# Mutating a nanobody against a bacterial transposase

The nanobody covers a patch of a bacterial transposase where short strands lie between helices. The patch mixes hydrophobic side chains with acidic ones and is met mainly by the nanobody's three binding loops, CDR1, CDR2 and CDR3.

Target sequence: MTRPRSELVSPADTPYYHCVCRCVRRAFLCGEDRFTNTDYSHRKQWVLERLALLGEVFTIELCAYAVMSNHYHLVVHLNPKRAESLSDTEVAERWAKLFTWPIMVGRYLAGKLTTDAEKQVAIDIIQQWRERLSDISWYMRCLNEHIARKANEEDKCKGRFWEGRFKSQAILDEAGLLACMTYVDLNPLRAGVVDTPEQSVDVSIH

Starting nanobody: QVQLQESGGGLVQAGGSLRLSCAASGNIPPFFFMGWYRQAPGKEREFVAAILSDEVTAYADSVKGRFTISRDNAKNTVYLQMNSLKPEDTAVYYCASAGRIYWGQGTQVTVSS

The two are predicted to dock like this:
Amino acid sequence: MTRPRSELVSPADTPYYHCVCRCVRRAFLCGEDRFTNTDYSHRKQWVLERLALLGEVFTIELCAYAVMSNHYHLVVHLNPKRAESLSDTEVAERWAKLFTWPIMVGRYLAGKLTTDAEKQVAIDIIQQWRERLSDISWYMRCLNEHIARKANEEDKCKGRFWEGRFKSQAILDEAGLLACMTYVDLNPLRAGVVDTPEQSVDVSIH
Amino acid sequence: QVQLQESGGGLVQAGGSLRLSCAASGNIPPFFFMGWYRQAPGKEREFVAAILSDEVTAYADSVKGRFTISRDNAKNTVYLQMNSLKPEDTAVYYCASAGRIYWGQGTQVTVSS
């Protein structure tokens, strides 16, 4: 009786991910655009402020980040068990930091619903949100849509800011986590180097 | 939202020990990623140790076996026990949280030969 133990840990079950998202050609996430002599370094602060808010909402722990001129990296830890431990009120209050409650949820939490059918509708909505609080796709959407909106407002344009969906890689063990965190940690050091001619080469080709 | 304050740095002889503390205040969720970084004069800031929300620890190769990171959730404090200190451990030590969104002001560690 010697079958492989494939069910202990799988990429779909790992709580750790390395995520990357890249701007479209000619869009800047941060740093200086030497072609137009425009400095976008303030946009790094937009990313940091949004990541801080997302940390209050989601049960997803940010382990590392790097914000480069045209892309960013995150290392995150998904914590669905923490989401399971939250009360319905706590879930709804977290969700409200980003989205408006449907009336049914507000009435449920205020104790104003009188039928079990109405209560069940509200409970199902809150349970959907609870699942989203540890969902990496919802987390990344809330980050990316916010940054794109701010950048488009600043640039007075309506085009795509991000080249496509974020890319993610499951991190399967502690050694992989350390290696990935070390790699991502080094990118802020390279951001200091990003103010070099090397940083402007991709922009100058346009 | 989260404020970090390091303490415990100082001057110590090679081979000695120090214990750094990082007290966190503000709106601190439980099981919060915490890390220690250091920056020697003229060098880039480098990773030292981290403790993750699931209590997994990670250490830079240069400090493995000598440094130990730990946490006291009741005090919202993370510790770095530094043993067998070497002159190359001389640096300003920074505490960081939430993937380095939040940083402390740093505490100087000087190891004399």
């Amino acid at each position: 009786m010697t079958r492989p133990r494939s069910e202990l840990v799988s990429p779909a079950d790992t709580p750790y991910y390395h995520c990357v998202c890249r701007c479209v050609r000619r869009a800047f996430l941060c740093g200086e655009d030497r072609f137009t002599n425009t400095d976008y370094s303030h946009r790094k602060q937009w990313v940091l402020e949004r990541l801080a808010l997302l940390g209050e909402v989601f049960t997803i722990e940010l382990c590392a980040y790097a914000v480069m001129s045209n892309h960013y990296h995150l290392v995150v830890h998904l914590n669905p068990k923490r989401a399971e431990s939250l009360s319905d009120t706590e879930v709804a209050e977290r969700w409200a930091k980003l989205f408006t409650w449907p009336i049914m949820v507000g009435r449920y939490l205020a104790g104003k619903l009188t039928t079990d059918a109405e209560k069940q509708v509200a409970i199902d909505i809150i349970q959907q949100w609870r699942e989203r609080l540890s969902d990496i796709s919802w987390y990344m959407r809330c980050l990316n849509e916010h940054i794109a909106r701010k950048a488009n407002e600043e640039d007075k344009c309506k085009g795509r800011f991000w080249e496509g969906r974020f890319k993610s890689q499951a991190i399967l063990d502690e050694a992989g986590l350390l290696a990935c965190m070390t790699y991502v940690d080094l990118n802020p050091l390279r951001a200091g180097v990003v103010d070099t001619p090397e940083q402007s080469v991709d922009v100058s080709i346009h | 939202q989260v404020q970090l304050q390091e303490s415990g740095g100082g001057l110590v002889q090679a081979g000695g020990s120090l214990r750094l503390s990082c007290a966190a205040s503000g709106n601190i969720p439980p099981f919060f990623f915490m890390g220690w970084y250091r920056q020697a004069p003229g060098k880039e800031r480098e990773f030292v140790a981290a403790i993750l929300s699931d209590e997994v620890t990670a250490y830079a190769d240069s400090v493995k076996g000598r440094f130990t990171i730990s946490r006291d959730n009741a005090k919202n404090t993370v510790y770095l026990q530094m043993n067998s200190l070497k002159p190359e451990d001389t640096a300003v030590y920074y505490c960081a949280s939430a993937g380095r969104i939040y940083w402390g002001q740093g505490t100087q560690v000087t190891v004399s030969s």

Residues are numbered sequentially along each chain, without an antibody numbering scheme. Every structure here, and every gain, loss or tie, is computed rather than measured. Each candidate mutates the running best, initially the starting nanobody, and is compared with it.

## 1. Y102H

The binder's Tyr102, in CDR3, only grazes target Ala52. Changing it to histidine is predicted to impair binding, and no reliable pose emerges. So faint a contact does not explain the loss.

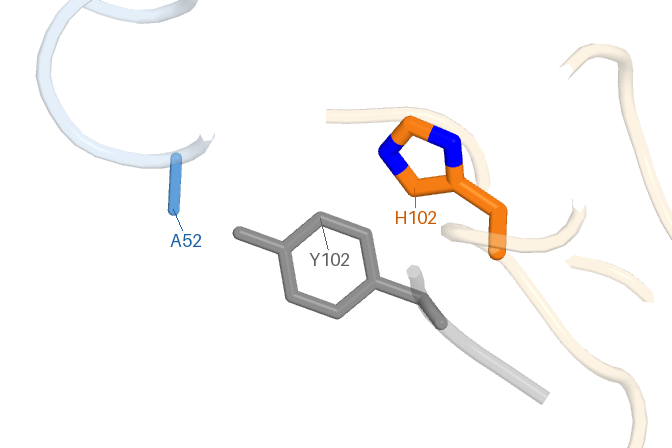
Y102H near target Ala52, with the old side chain gray, the new one orange and target residues blue. Here and below, any dashes link polar atoms that lie close in one sampled model; the text counts only contacts that most of the models share.

## 2. V56N

The binder's Val56, in CDR2, has no lasting contact with the target. Asparagine leaves predicted binding about the same and is not kept. It does hydrogen-bond to target Tyr16, but an exposed polar group may gain little by exchanging water for a protein partner.

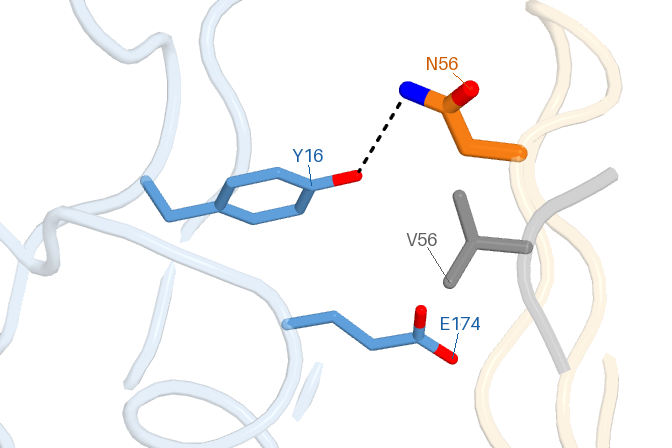
V56N with target Tyr16 and Glu174.

## 3. D54G and I101P

The binder's Asp54 hydrogen-bonds to target Tyr16 and rests against His77, while its Ile101 sits among target Leu51, Leu62 and Tyr65. The pair of mutations is predicted to destabilize the complex, leaving the pose uncertain. Glycine removes a polar side chain and proline constrains the backbone, so either could be responsible.

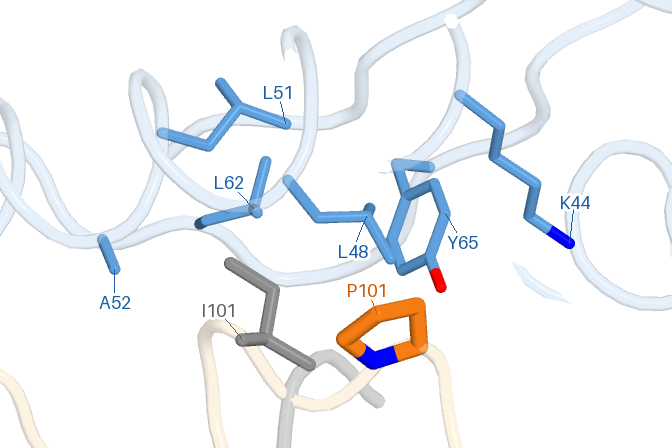
I101P, laid onto the earlier design's pose, with target Leu51, Leu62 and Tyr65.

## 4. D54Y

The binder's Asp54, beside target Tyr16 and His77, now changes alone, to tyrosine. This is computed to be unfavorable, and the nanobody cannot be placed with confidence. The ring may be too bulky for the spot.

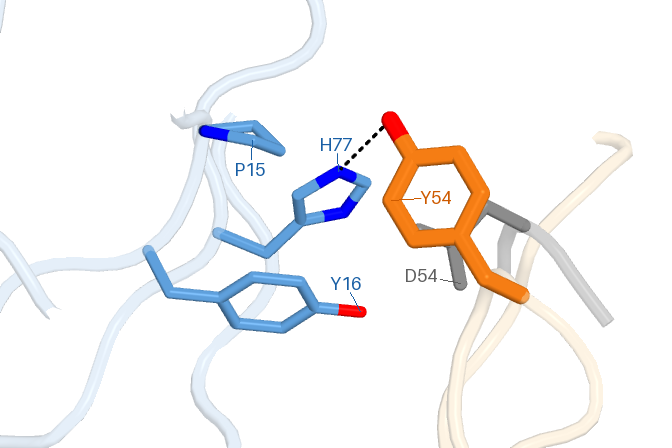
D54Y with target Pro15, Tyr16 and His77.

## 5. P29D, S53R and I101L

In the binder, Pro29 makes no steady contact, Ser53 hydrogen-bonds to target Glu61, and Ile101 touches target Leu51, Leu62 and Tyr65. Together the mutations are predicted to improve binding, and this becomes the running best.

The pose shifts. Asp29 forms a salt bridge with target Arg82, though it also lies near the like-charged Glu61. Arg53 pairs with that glutamate and leans on target His77. Leu101 keeps the old hydrophobic partners and adds target Leu48 and Ala52. Elsewhere, the binder's Phe32 settles against target Tyr16, Glu61 and Cys63, while its Phe47 leaves Leu178 and its Asp54 leaves His77. Matched charges and fuller packing probably both help, but no mutation can be credited alone.

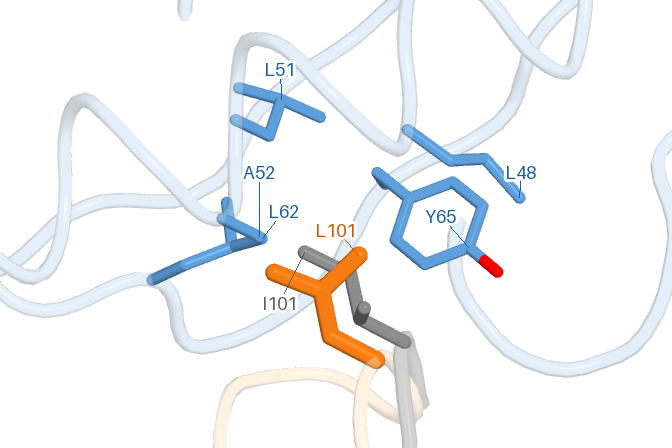
I101L with target Leu48, Leu51, Ala52, Leu62 and Tyr65.

## 6. R100K and L101F

The binder's Arg100 forms a salt bridge with target Asp185 and hydrogen-bonds to the backbone there and at Tyr65. Its neighbor Leu101 fills the hydrophobic pocket around target Leu51. The changes are predicted to impair binding severely, and no dependable pose is found. Lysine keeps the charge but offers fewer hydrogen bonds, and phenylalanine may crowd the pocket.

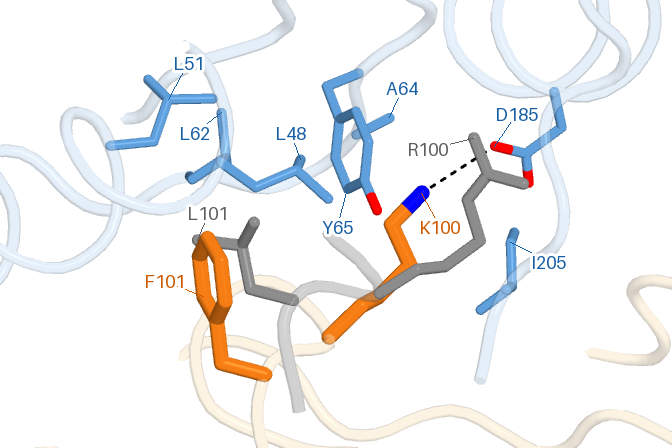
L101F and R100K with target Leu51, Leu62, Tyr65 and Asp185.

## 7. P30N

The binder's Pro30, in CDR1, has no regular partner on the target. Asparagine here is predicted to stabilize the complex greatly and is carried forward.

In a shifted pose, Asn30 hydrogen-bonds to target Glu56, and so does the binder's Asn27, while its Leu52 loses touch with target Leu177. Replacing proline supplies a hydrogen-bond donor and may also free the loop to bring Asn27 into reach.

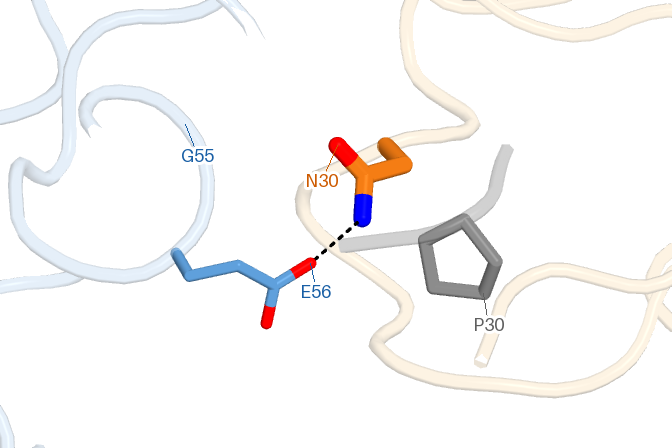
P30N with target Gly55 and Glu56, the old binder laid onto the new pose.

## 8. V56N and L101M

By now the binder's Val56 lies against target Glu174 and Leu178, and Leu101 still occupies its pocket. This candidate is computed to be unfavorable.

Asn56 holds no steady contact, and Met101 retains only target Leu51 and Ala52, although the binder's Asp29 gains packing against Arg82. Thinner hydrophobic contact at both sites is the likely cost. V56N was neutral earlier, but valine then had no contacts to lose.

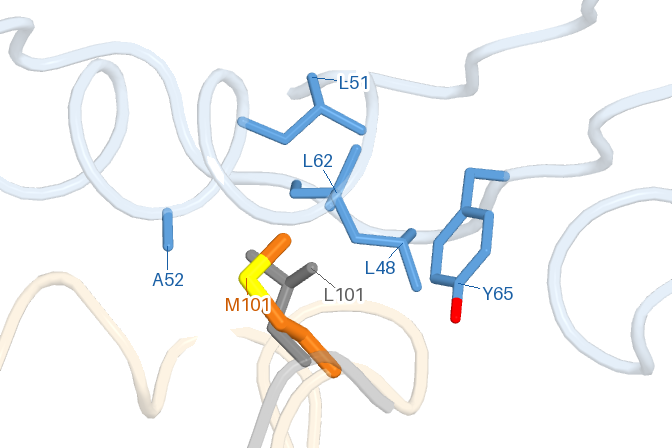
L101M with target Leu48, Leu51, Ala52, Leu62 and Tyr65.

## 9. V56A, T57S and G99D

The binder's Val56 touches target Glu174 and Leu178, its Thr57 brushes Leu178, and its Gly99 makes a backbone-to-backbone hydrogen bond with target Leu62. These mutations are predicted to destabilize the complex sharply, with no trustworthy pose. The smaller CDR2 side chains may give up packing, while aspartate adds bulk and charge where the backbones meet.

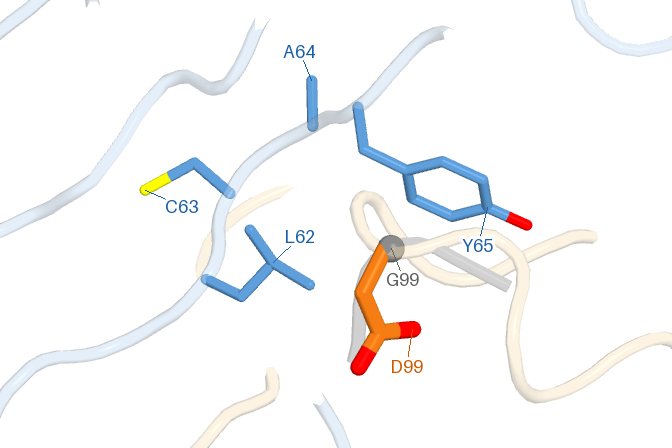
G99D with target Leu62, Cys63, Ala64 and Tyr65.

## 10. G99D, R100K and Y102E

In CDR3, Gly99 bonds to target Leu62, Arg100 bonds to the backbone of target Tyr65 and pairs with Asp185 and Asp195, and Tyr102 skims target Ala52 and Glu56. The result is computed to be highly unfavorable, and the pose is unresolved. Added negative charge plausibly suits this acidic neighborhood poorly, though the individual effects cannot be separated.

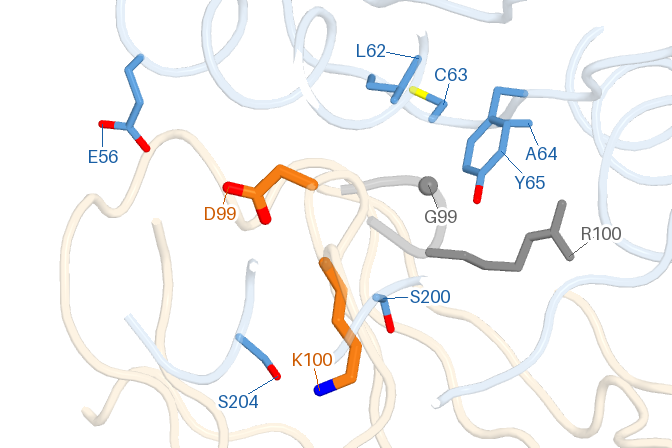
R100K and G99D, laid onto the earlier design's pose, with target Leu62, Ala64 and Tyr65.

## 11. N30K and F32M

The binder's Asn30 hydrogen-bonds to target Glu56, and its Phe32 nestles among target Tyr16, Glu61, Cys63 and His77. Mutating both is predicted to impair binding markedly.

Lys30 makes a salt bridge with Glu56, but the binder's Asn27 loses its hold on that residue, and Met32 reaches only Glu61. A new charge pair apparently cannot repay the lost hydrogen bonding and aromatic packing.

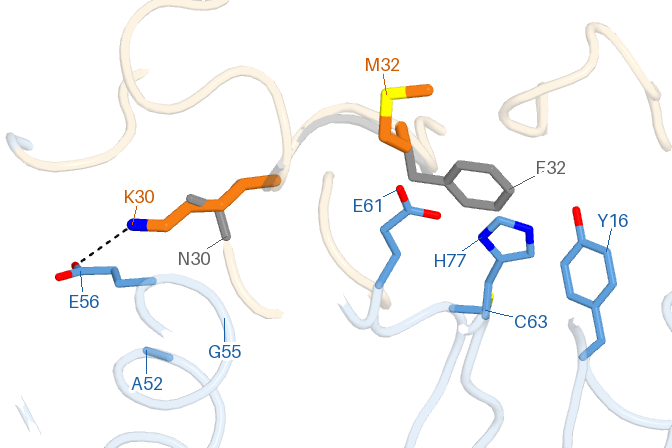
F32M and N30K with target Tyr16, Glu56, Glu61, Cys63 and His77.

## 12. G99P

The binder's Gly99, backbone partner of target Leu62, is changed alone. Proline is predicted to destabilize the complex strongly, and no convincing pose remains. It lacks a backbone NH and cannot adopt many of glycine's conformations, so it probably distorts this close approach.

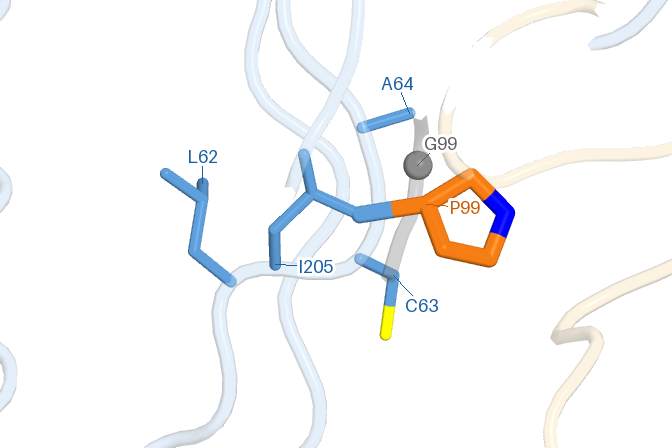
G99P with target Leu62, Cys63 and Ala64.

## 13. I28Y, F33M and L52R

The binder's Ile28 lightly touches target Arg82, its Phe33 covers target Cys63 and Met181, and its Leu52 meets target Tyr16. Predicted binding is essentially unchanged, so the running best stays.

The pose moves, with Tyr28 lying against Arg82 and Met33 keeping the partners of phenylalanine. Arg52 hydrogen-bonds to Tyr16 and forms a salt bridge with target Glu174. The cost of pulling these charges out of water may offset the new bonds.

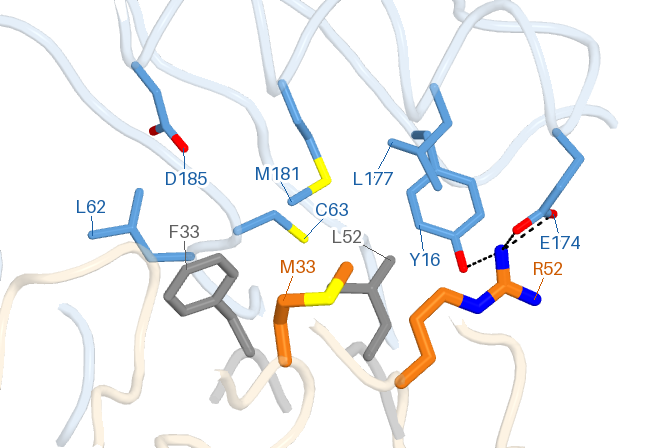
L52R and F33M with target Tyr16, Cys63, Glu174 and Met181.

## 14. A98Y

The binder's Ala98 makes only glancing contact with target Leu62. Tyrosine is computed to be roughly neutral and is not adopted.

Tyr98 hydrogen-bonds to the backbone of target Leu51 and Gly55 and presses against Gly55, Glu61 and Leu62. The binder's Leu101 loses its contact with Leu62, so the ring seems to trade one interaction for another.

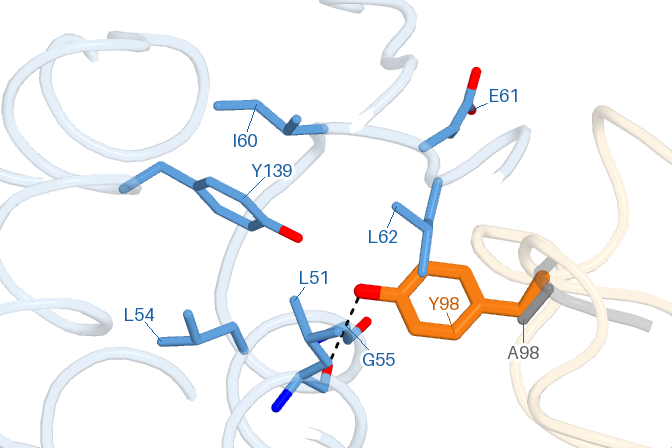
A98Y with target Leu51, Gly55, Glu61 and Leu62.

## 15. L52V and L101E

The binder's Leu52 rests on target Tyr16, and its Leu101 contacts target Leu48, Leu51, Ala52, Leu62 and Tyr65. This pair is predicted to impair binding heavily, and the model finds no secure placement. Burying a carboxylate in a hydrophobic pocket is the likelier cause, though the shorter valine may contribute.

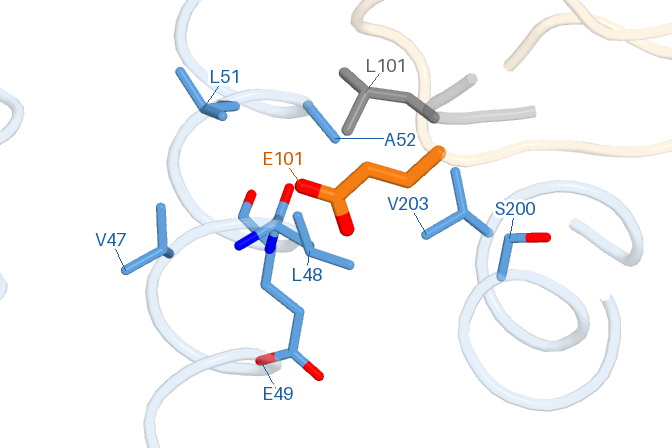
L101E, laid onto the earlier design's pose, with target Leu48, Leu51 and Ala52.

## 16. T57I and G99I

The binder's Thr57 just reaches target Leu178, and its Gly99 bonds to the backbone of target Leu62. Isoleucine at both is computed to be very unfavorable, leaving the pose in doubt. Aspartate, proline and isoleucine at position 99 all accompany large losses, which suggests little room for any side chain, though only proline is tested alone.

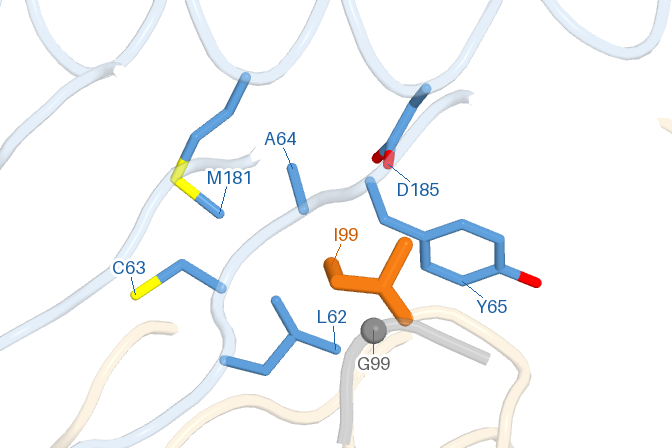
G99I with target Leu62, Cys63, Ala64 and Tyr65.

## 17. A98F

The binder's Ala98, at the edge of target Leu62, now becomes phenylalanine. This is predicted to destabilize the complex substantially.

Phe98 touches target Gly55, Glu61 and Leu62 as tyrosine did, but lacks the hydroxyl that bonded to the target's backbone. A ring here may carry a cost that only those hydrogen bonds repay.

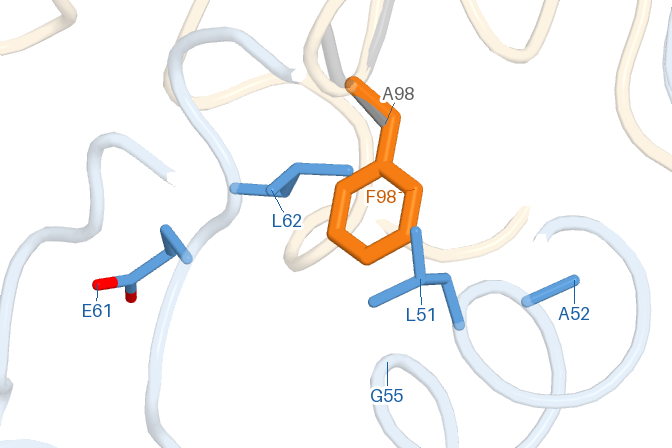
A98F with target Leu51, Gly55, Glu61 and Leu62.

## 18. F33V and D54T

The binder's Phe33 lies over target Cys63 and Met181, and its Asp54 hydrogen-bonds to target Tyr16. The two mutations are predicted to improve binding and are kept.

Val33 holds the same partners, while Thr54 contacts and hydrogen-bonds to target Glu174. As the pose shifts, the binder's Leu52 moves from Tyr16 to Glu174, its Phe32 gains Leu177 and its Asp29 packs closer to Arg82. Its Gly99 loses the backbone bond to Leu62, so that bond appears dispensable. A smaller residue at 33 may let the loops reseat, and threonine can approach a glutamate that would repel aspartate, but neither change is tested alone.

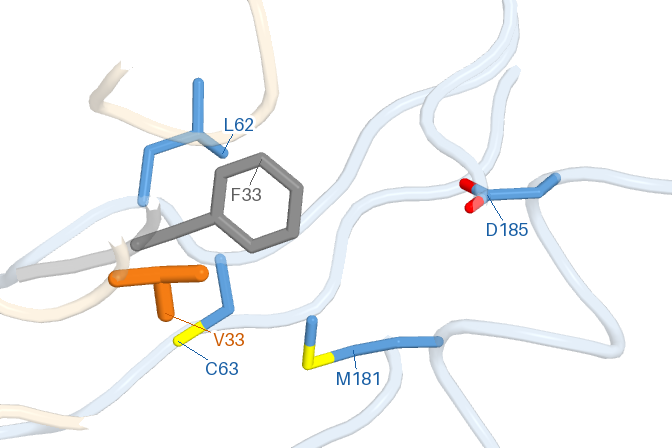
F33V with target Leu62, Cys63, Met181 and Asp185.

## What this target wants from a binder

Candidate 18 is the best design overall, carrying P29D, P30N, F33V, S53R, D54T and I101L. It is predicted to bind far better than the start, with a confidently modelled interface.

Final nanobody: QVQLQESGGGLVQAGGSLRLSCAASGNIDNFFVMGWYRQAPGKEREFVAAILRTEVTAYADSVKGRFTISRDNAKNTVYLQMNSLKPEDTAVYYCASAGRLYWGQGTQVTVSS

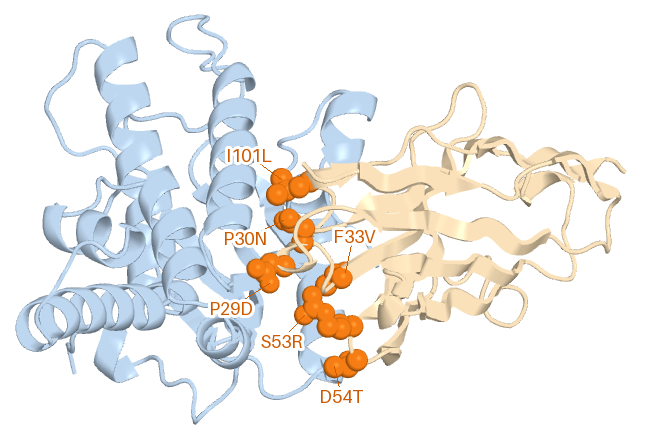
The final complex, with the target pale blue, the binder pale orange and the side chains that differ from the start as orange spheres.

The predictions favor hydrophobic anchors of the right shape. Leucine at binder position 101 fits the pocket of target Leu48, Leu51, Ala52, Leu62 and Tyr65. An aromatic ring at 32 spans target Tyr16, Glu61, Cys63, His77 and Leu177, while valine at 33 suffices for Cys63 and Met181. The binder's Leu52, Val56 and Ala58 cover the helix bearing target Leu178.

Around these anchors, they favor matched polar partners: neutral donors at binder positions 27 and 30 for target Glu56, threonine at 54 for Glu174, arginine at 53 for Glu61, and aspartate at 29 for Arg82 and Arg94. Of these substitutions, only the asparagine at 30 shows its benefit in isolation.

They disfavor replacing the binder's Gly99 or Tyr102, and placing phenylalanine at 98 or tyrosine at 54. Candidates with lysine at 100, or with proline, phenylalanine, methionine or glutamate at 101, also fare worse, though always alongside other mutations.